An arginine on a loop stands out in this site on a PRC-barrel domain-containing protein: far from the other site residues in sequence, it folds in beside a surface of short strands, helices and loops.

The target sequence is: MSDTPETNSLLVTARVDGLKVRSRDGDSLGQVQAFMVEKGSGRTLYAVLSLGGFLGMGKSYYPLPFELIAYDATGDDYVVTIDRRVLEGGPSWASNAPEFTQAYADRVSNYYGLSAARVDRVPLA

The starting binder, an antibody Fv, is: VH: QVQLVQSGAEVKKPGSSVKVSCKASGYTFDDYEISWVRQAPGQGLEWIGGIITIYDDTNYNAKFQGRVTITVDKSTTTAYMELSSLRSEDTAVYFCARESLRLALTGFSVWGQGTTVTVSS VL: DIQMTQSPSSLSASVGDRVTITCKASQSVLKFLAWYQQKPGKAPKFLIYAASSRASGVPDRFSGSGSGTDFTLTISSLQPEDFATYFCQQYLRKPYTFGQGTKLEIK

Predicted starting complex, target first:
């Protein structure tokens, strides 16, 4: 229905604007569209990034575990900490945001090495 | 279980080359970058370079550029570091280590046991 | 290149002491800072990543803090097995760089 996931029973979606995102190399990528916050703890679990179109397409939206971005107070922006090719190949949508069920959240986390097999979570991440 | 197992100790003459292997097991090889780090006797750690295994994409410390080649063989999940034009200053323990390609906030989570390279006349 | 400077270079402490080791970066590395423990003749052991997150299996007495340029590793109650050399490492930009090390001696 919308380009941003809706609030559900576990997560609050907080839409934001004006928060820029860049790669570790300094290239401008886009902006944070929303944060997804766990209702019980108040912790931010995911960021939804709005990135300029890949291969000439319009905007695409990428859910990213919050562990994979870093705030830079100097630039008042965010840095994506993984290789950008990994980000751009990950779960995304162009329109109609997915329902953020536990199954979908697990798919996102598994892609980024944050799965249940995370005895070596650090080695996978 | 996750392991990086390196080749054995080497004794080399100045001017020669050394090639150290690092066999990875227990994890998805393409999900990680393999780096090489050395430690001269009684000294600290020095990053030599690394390879993003899925892309064969290398980065080298400028100090070693032109003397080092890092490669992978995906069929054997083995990384290699070759250092040429050896000098006595290259005497060190050489480690391989992995860093997650997908979560770059991790640093070097798993290390090989180290390979001692001694360069002497 | 980003230089990493640790202090102190060495220190002596007793079992049960609280020990603090600092690491300063020549420019901001955000939170891309790791800590390693190394015992003689062994490979470094991964302790802390992202400035403050403990690696799997690392005891609760180890904690990291800081961001930007100033970082601290704290051992809250020193144990005999903590005798080692500790290194910080930035991994924001290649070449990755390490502090010179802090040798912790237990009396």
């Amino acid at each position: 229905m919308s380009d941003t996931p809706e609030t559900n029973s576990l997560l609050v979606t907080a839409r934001v604007d004006g928060l820029k995102v860049r790669s570790r190399d300094g290239d401008s990528l886009g902006q944070v569209q929303a944060f997804m916050v766990e209702k019980g703890s108040g912790r931010t679990l995911y960021a939804v990034l709005s990135l300029g179109g890949f291969l000439g397409m319009g905007k695409s939206y990428y859910p990213l575990p919050f562990e994979l971005i870093a705030y830079d107070a100097t630039g008042d922006d965010y840095v994506v900490t993984i290789d950008r090719r990994v980000l751009e190949g990950g779960p995304s949508w162009a329109s109609n945001a997915p329902e953020f069920t536990q199954a979908y959240a697990d798919r996102v986390s598994n892609y980024y090495g944050l799965s249940a097999a995370r005895v070596d979570r650090v080695p996978l991440a | 279980q996750v392991q990086l197992v390196q080749s054995g100790a080497e004794v080399k003459k100045p001017g020669s080359s050394v090639k150290v292997s690092c066999k990875a097991s227990g994890y998805t090889f393409d999900d990680y970058e393999i780096s090489w780090v050395r430690q001269a006797p009684g000294q600290g750690l020095e990053w030599i370079g690394g390879i993003i295994t899925i892309y064969d994409d290398t980065n080298y410390n400028a100090k070693f550029q032109g003397r080092v080649t890092i490669t992978v063989d995906k069929s054997t999940t083995t990384a290699y570091m070759e250092l040429s034009s050896l000098r006595s200053e290259d005497t060190a323990v050489y480690f391989c280590a992995r860093e997650s390609l997908r979560l770059a906030l991790t640093g070097f989570s798993v290390w090989g046991q180290g390979t001692t390279v001694t360069v002497s006349s | 290149d980003i230089q990493m400077t640790q202090s102190p270079s060495s220190l002596s402490a007793s079992v049960g002491d609280r020990v603090t080791i600092t690491c300063k970066a020549s420019q901001s590395v955000l939170k891309f800072l790791a800590w390693y423990q190394q015992k003689p003749g062994k490979a470094p052991k991964f302790l802390i990543y992202a400035a403050s997150s403990r690696a799997s299996g690392v005891p609760d007495r180890f904690s990291g803090s800081g961001s930007g340029t100033d970082f601290t590793l704290t051992i809250s109650s020193l144990q005999p097995e903590d005798f080692a050399t500790y290194f910080c490492q930035q991994y924001l930009r290649k070449p990755y760089t390490f502090g010179q090390g802090t040798k912790l001696e237990i009396k």

All structures and binding outcomes here are computed predictions, not measurements. Binder residues are marked HC (heavy chain) or LC (light chain) and numbered sequentially along each chain; unmarked residues, like that arginine, R24, are the target's.

Initially, CDR-H3 spans E67, L68, T81, V86, Y111, Y112 and L114, while CDR-L1 covers the strands around A70 and V79. HC Y55 and HC D57 meet R85, and CDR-L3 reaches R24.

The first trial pairs HC S100L with HC A104G; the serine has no steady contact, and the alanine rests on T81. When both are introduced, predicted binding improves, and this becomes the running best. The pose shifts: HC L100 meets L114, HC L101 gains L68, Y112 and L114, and HC D57 loses its salt bridge to R85. Added hydrophobic contact, a more pliant loop, or both may be responsible.

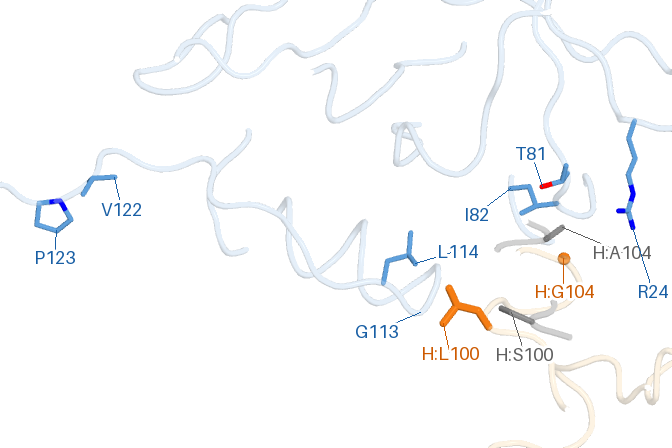
HC S100L and HC A104G near T81, I82 and L114, with old side chains gray, new ones orange and target residues blue. Each close-up shows one of several predicted models, with close polar atoms joined by dashes; only those that persist from model to model count as bonds in the text.

Consider LC A50D with LC L92V, where the alanine lies against E67 and the leucine grazes R24. Predicted affinity falls sharply. No reliable pose emerges, though a carboxylate beside E67 is a plausible source of repulsion.

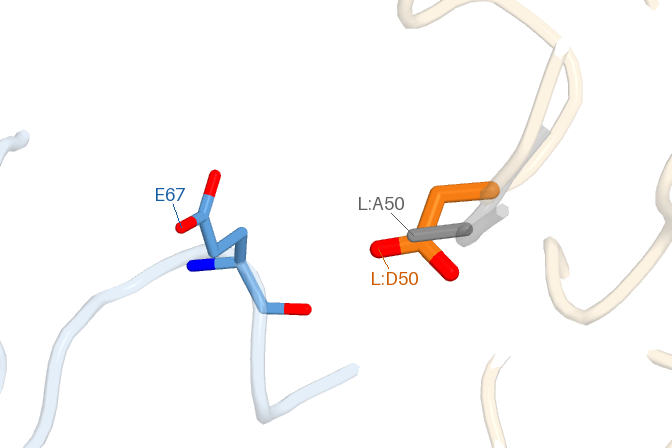
LC A50D beside E67.

HC L103I and LC K31F replace a leucine that touches V86 and bonds backbone to backbone with D83, and a lysine that lies along E67 and A70, hydrogen-bonding to the F66 and I69 backbone. Relative to the running best, they weaken the modelled interaction. The isoleucine sits on L68 and L114 instead, and the phenylalanine keeps only A70. The missing hydrogen bonds probably contribute.

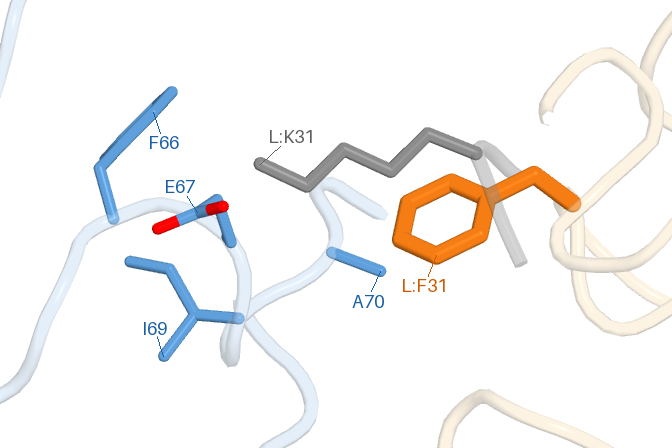
LC K31F with F66, E67, I69 and A70.

LC Y91W and LC Y96P alter two hydrogen-bond partners of R24, the first bonding through its backbone. Carrying both, the binder is predicted to be no different from the running best, and neither is kept. Tryptophan retains the backbone bond and adds T81, proline loses R24, and LC R93 bonds to R24's backbone, so gains may offset losses.

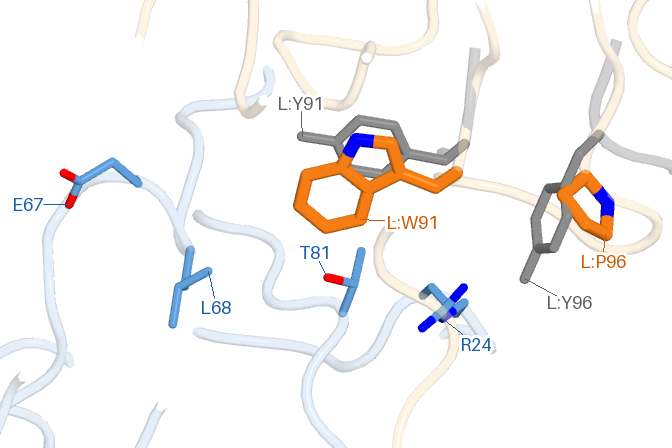
LC Y91W and LC Y96P near R24 and T81.

LC L30H replaces a leucine spread over A70, D72 and V79. When it enters the running best, predicted binding weakens. Histidine holds A70 and D72 but not V79, suggesting that a polar ring fits this patch less well.

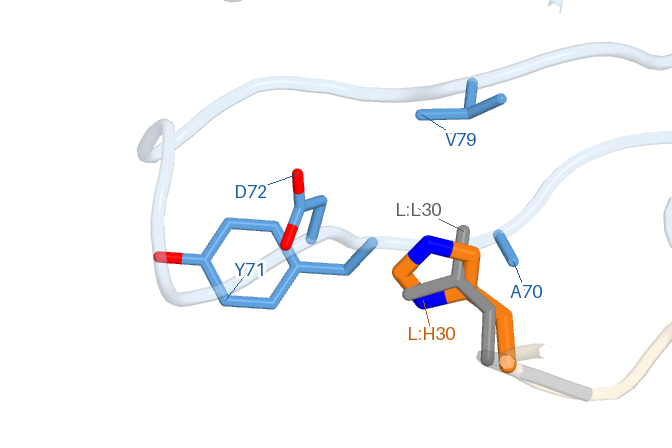
LC L30H over A70, D72 and V79.

Take HC L101Y with HC R102I: the leucine contacts L68, Y112 and L114, the arginine V86 and Y111. Computed affinity is lowered. In a shifted pose, tyrosine finds no stable partner and isoleucine keeps only V86, so the loop appears to lose its hold around Y111 and Y112.

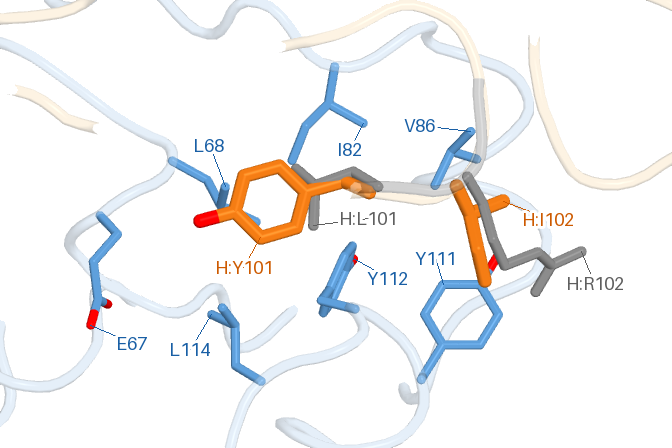
HC L101Y and HC R102I among L68, V86, Y111, Y112 and L114.

HC L100Q and LC S53N change a leucine resting on L114 and a serine skimming E67. They make the predicted interaction stronger, and both are carried forward. Glutamine only brushes G113 and L114, and asparagine E67. The benefit may be indirect: HC D57 regains R85, HC L101 adds G113, and LC R93 bonds to R24's backbone.

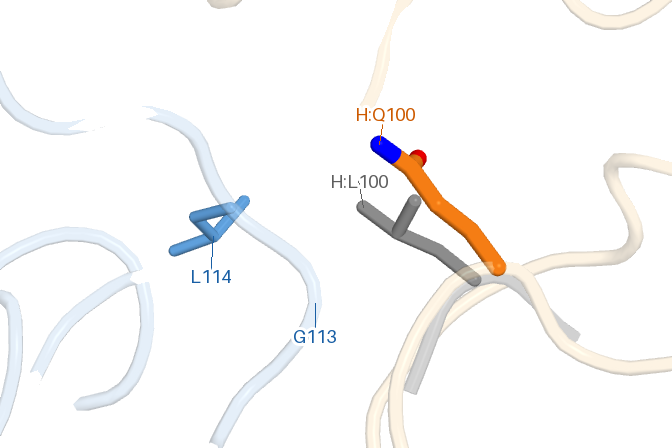
HC L100Q beside G113 and L114.

HC L105G and HC T106L replace residues in light contact, the leucine with R24 and T81, the threonine with L68. With this pair, the binder is expected to match the running best, which stays unchanged. HC L106 settles on L68 while HC L101 loses G113 and L114, perhaps an even trade.

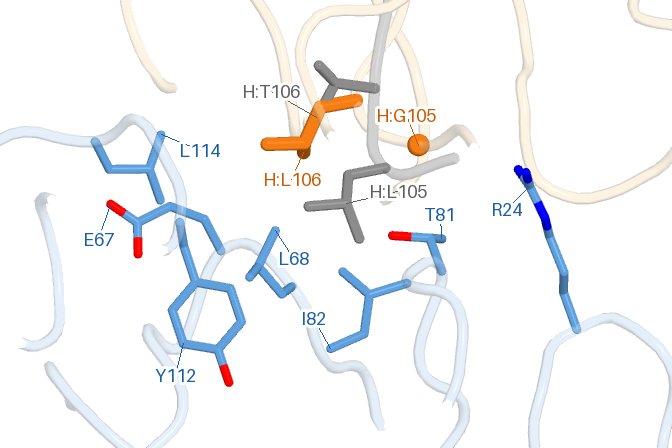
HC L105G and HC T106L near R24, L68 and T81.

HC L101P and HC R102P remove a leucine touching L68 and Y112 through L114, and an arginine bonded to Y111's backbone. When they are introduced, predicted binding is greatly weakened. There is no dependable pose to read, but consecutive prolines restrict the backbone and could distort CDR-H3.

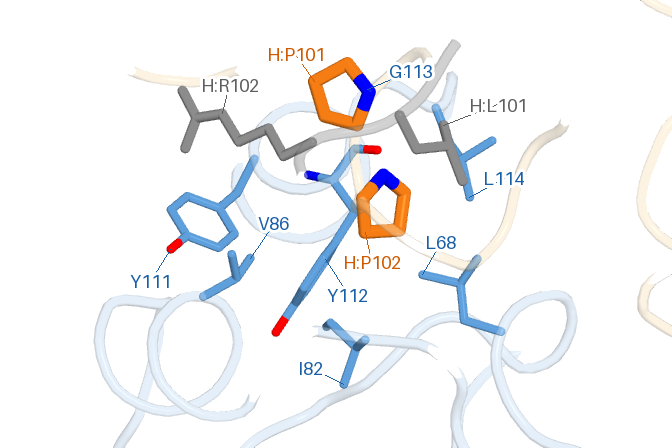
HC L101P and HC R102P laid onto the earlier pose, near L68, Y111 and Y112.

Now consider HC Q100Y with LC Y49M; the glutamine brushes G113 and L114, and the framework tyrosine leans on E67 and L114. Predicted affinity drops. HC Y100 contacts G113, but methionine loses L114 and scarcely reaches E67. Losing a ring that spans both may be the cost.

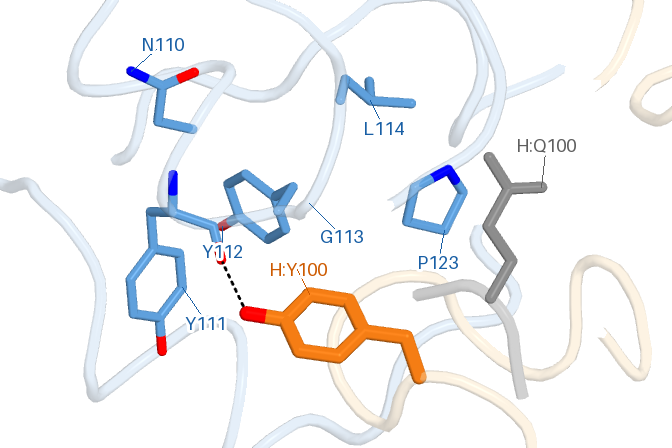
HC Q100Y near Y112, G113 and L114.

LC L30M and LC N53Y exchange the leucine on A70, D72 and V79 and the asparagine at the edge of E67. They make the modelled interaction far weaker than the running best's. Methionine keeps the same partners and tyrosine holds none, but the pose shifts, with HC L101 leaving G113 and L114. Which substitution drives this is unclear.

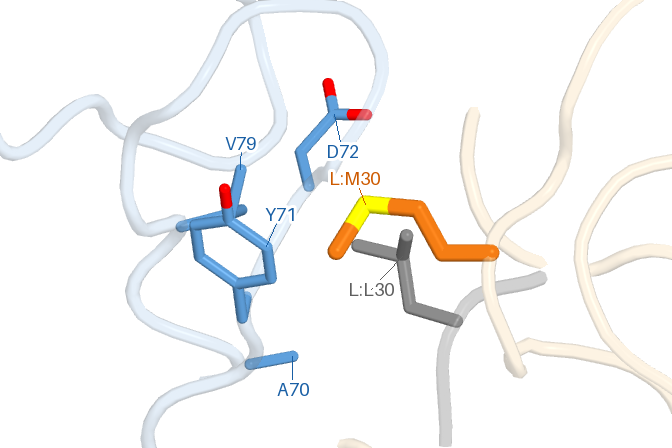
LC L30M over A70, D72 and V79.

HC L101P comes alone next, again replacing the leucine on L68 and Y112 through L114. Carrying it, the design is predicted to bind more weakly. Proline makes no lasting contact, so lost hydrophobic packing is the likely reason. The double proline fared worse still, implying that HC R102P adds harm.

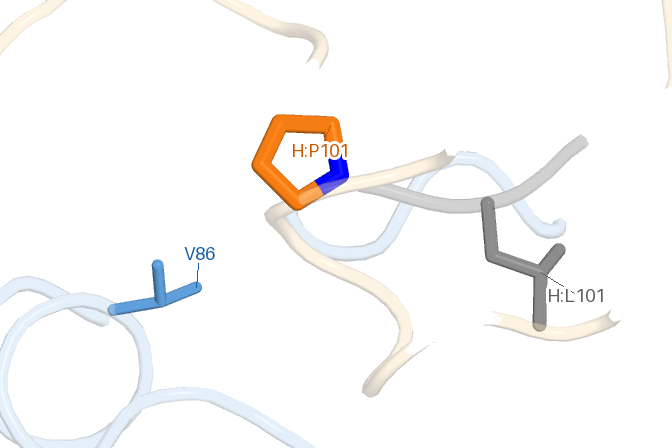
HC L101P with V86, the old binder laid onto the new pose.

HC L105G alone removes the leucine that grazes R24 and T81. When it is introduced, predicted binding improves greatly, and it joins the running best. Glycine hardly touches R24, but HC R102 gains packing and a backbone-to-backbone bond with Y112, and the HC L103 backbone bonds to T81. Shedding a little-used side chain probably lets the loop seat better. Evidently HC T106L cancelled this benefit earlier.

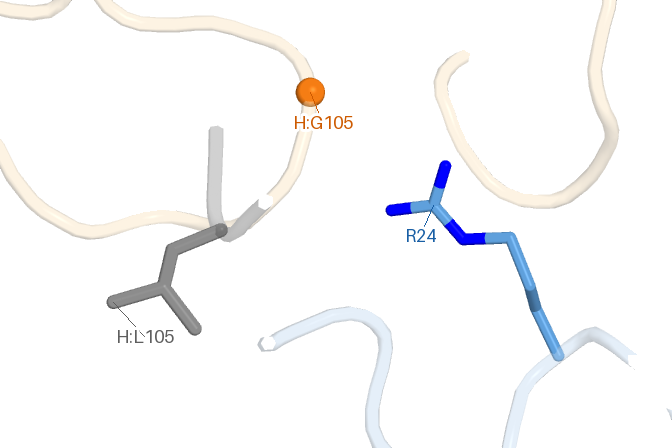
HC L105G with R24, the old binder laid onto the new pose.

Consider HC Y55F with LC L30I, at the tyrosine against R85 and the leucine on A70, D72 and V79. Computed affinity is much lower. Both new residues keep those partners, so local contacts do not explain it; elsewhere, the HC L103 bond to T81 disappears.

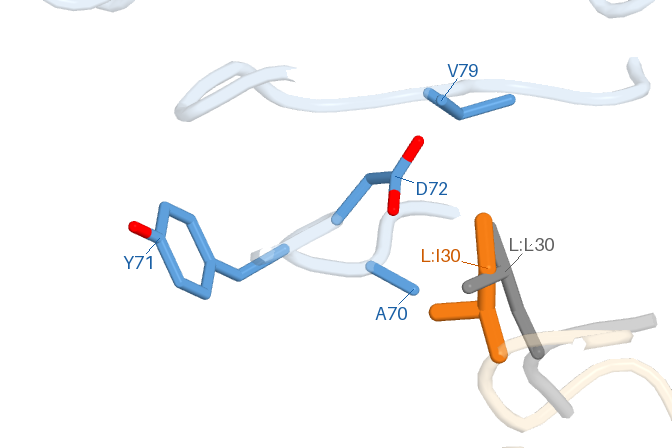
LC L30I over A70, D72 and V79.

HC G104L and LC F32M replace a glycine whose backbone bonds to R24 and T81, and a ring covering I69, A70, V79 and T81. They make the predicted interaction far weaker. The pose shifts, leucine lands on E67 and L68, and methionine keeps only T81. Bulk may displace the loop just as the strands lose their flat cover.

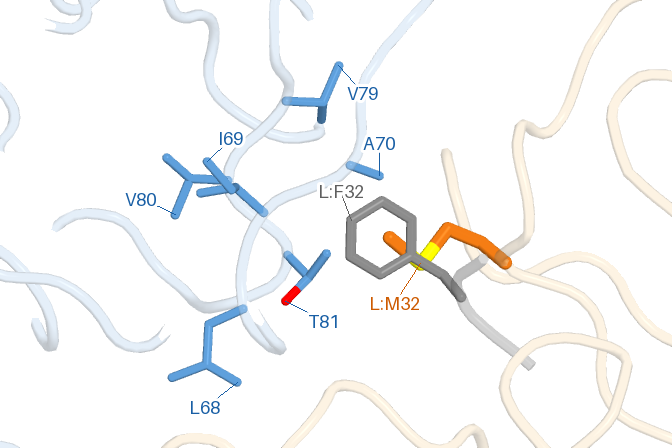
LC F32M with I69, A70, V79 and T81.

Another trial combines LC F32M, at that same ring, with HC L101N, where the leucine now rests on G113. Carrying these, the design is expected to bind far more weakly. Methionine loses I69 and V79, asparagine makes only glancing contacts, and HC G104 releases R24. Reduced nonpolar packing at either position could contribute.

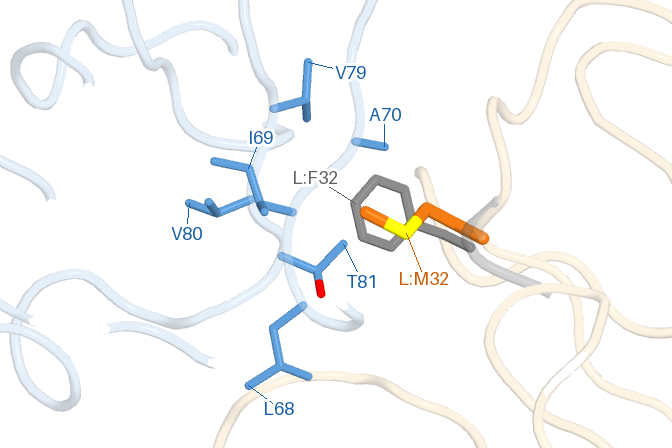
LC F32M amid I69, A70, V79 and T81.

HC G104N and LC Y96E change the glycine bonded to R24 and T81, and the tyrosine that lies against R24 and hydrogen-bonds to it. When both are introduced, predicted binding weakens severely. Glutamate forms a salt bridge with R24, but asparagine loses glycine's bonds, and the neighbouring backbone bonds to Y112 and T81 go too. The charge pair apparently cannot compensate.

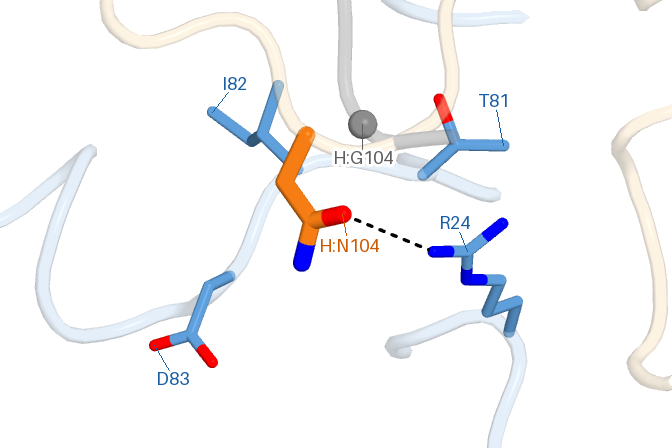
HC G104N near R24, T81, I82 and D83.

The overall best design carries HC S100Q, HC A104G, HC L105G and LC S53N. Its interface is confidently modelled, and it is predicted to bind far better than the start.

Its sequence is: VH: QVQLVQSGAEVKKPGSSVKVSCKASGYTFDDYEISWVRQAPGQGLEWIGGIITIYDDTNYNAKFQGRVTITVDKSTTTAYMELSSLRSEDTAVYFCAREQLRLGGTGFSVWGQGTTVTVSS VL: DIQMTQSPSSLSASVGDRVTITCKASQSVLKFLAWYQQKPGKAPKFLIYAASNRASGVPDRFSGSGSGTDFTLTISSLQPEDFATYFCQQYLRKPYTFGQGTKLEIK

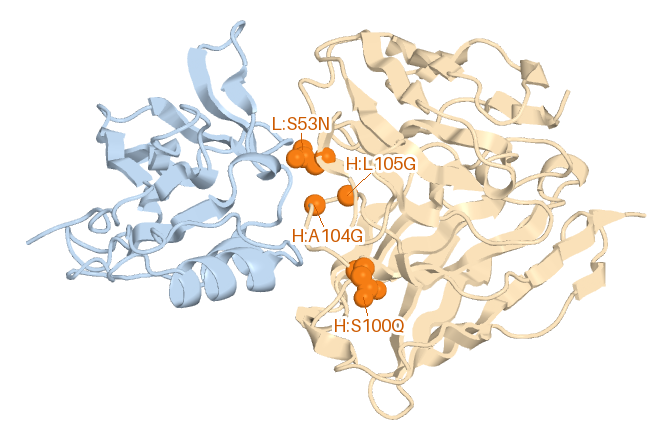
The final complex, with the target pale blue, the binder pale orange and side chains that differ from the start as orange spheres.

Against this target, the predictions favor a CDR-H3 that binds largely through its backbone to R24, T81 and Y112, with glycines at HC 104 and HC 105, leucine at HC 101 and arginine at HC 102. Only HC L105G is shown to help on its own. On the strands, they favor leucine at LC 30, a lysine donating hydrogen bonds at LC 31 and an aromatic ring at LC 32. Around these, LC Y49 spans E67 and L114, LC Y96 holds R24, and HC Y55 and HC D57 meet R85.

They disfavor proline at HC 101 or HC 102, leucine at HC 106 beside the glycines, and histidine at LC 30. Paired substitutions also caution against bulk at HC 104, an acid facing E67, and assuming that conservative swaps at HC 55 or LC 30 are harmless.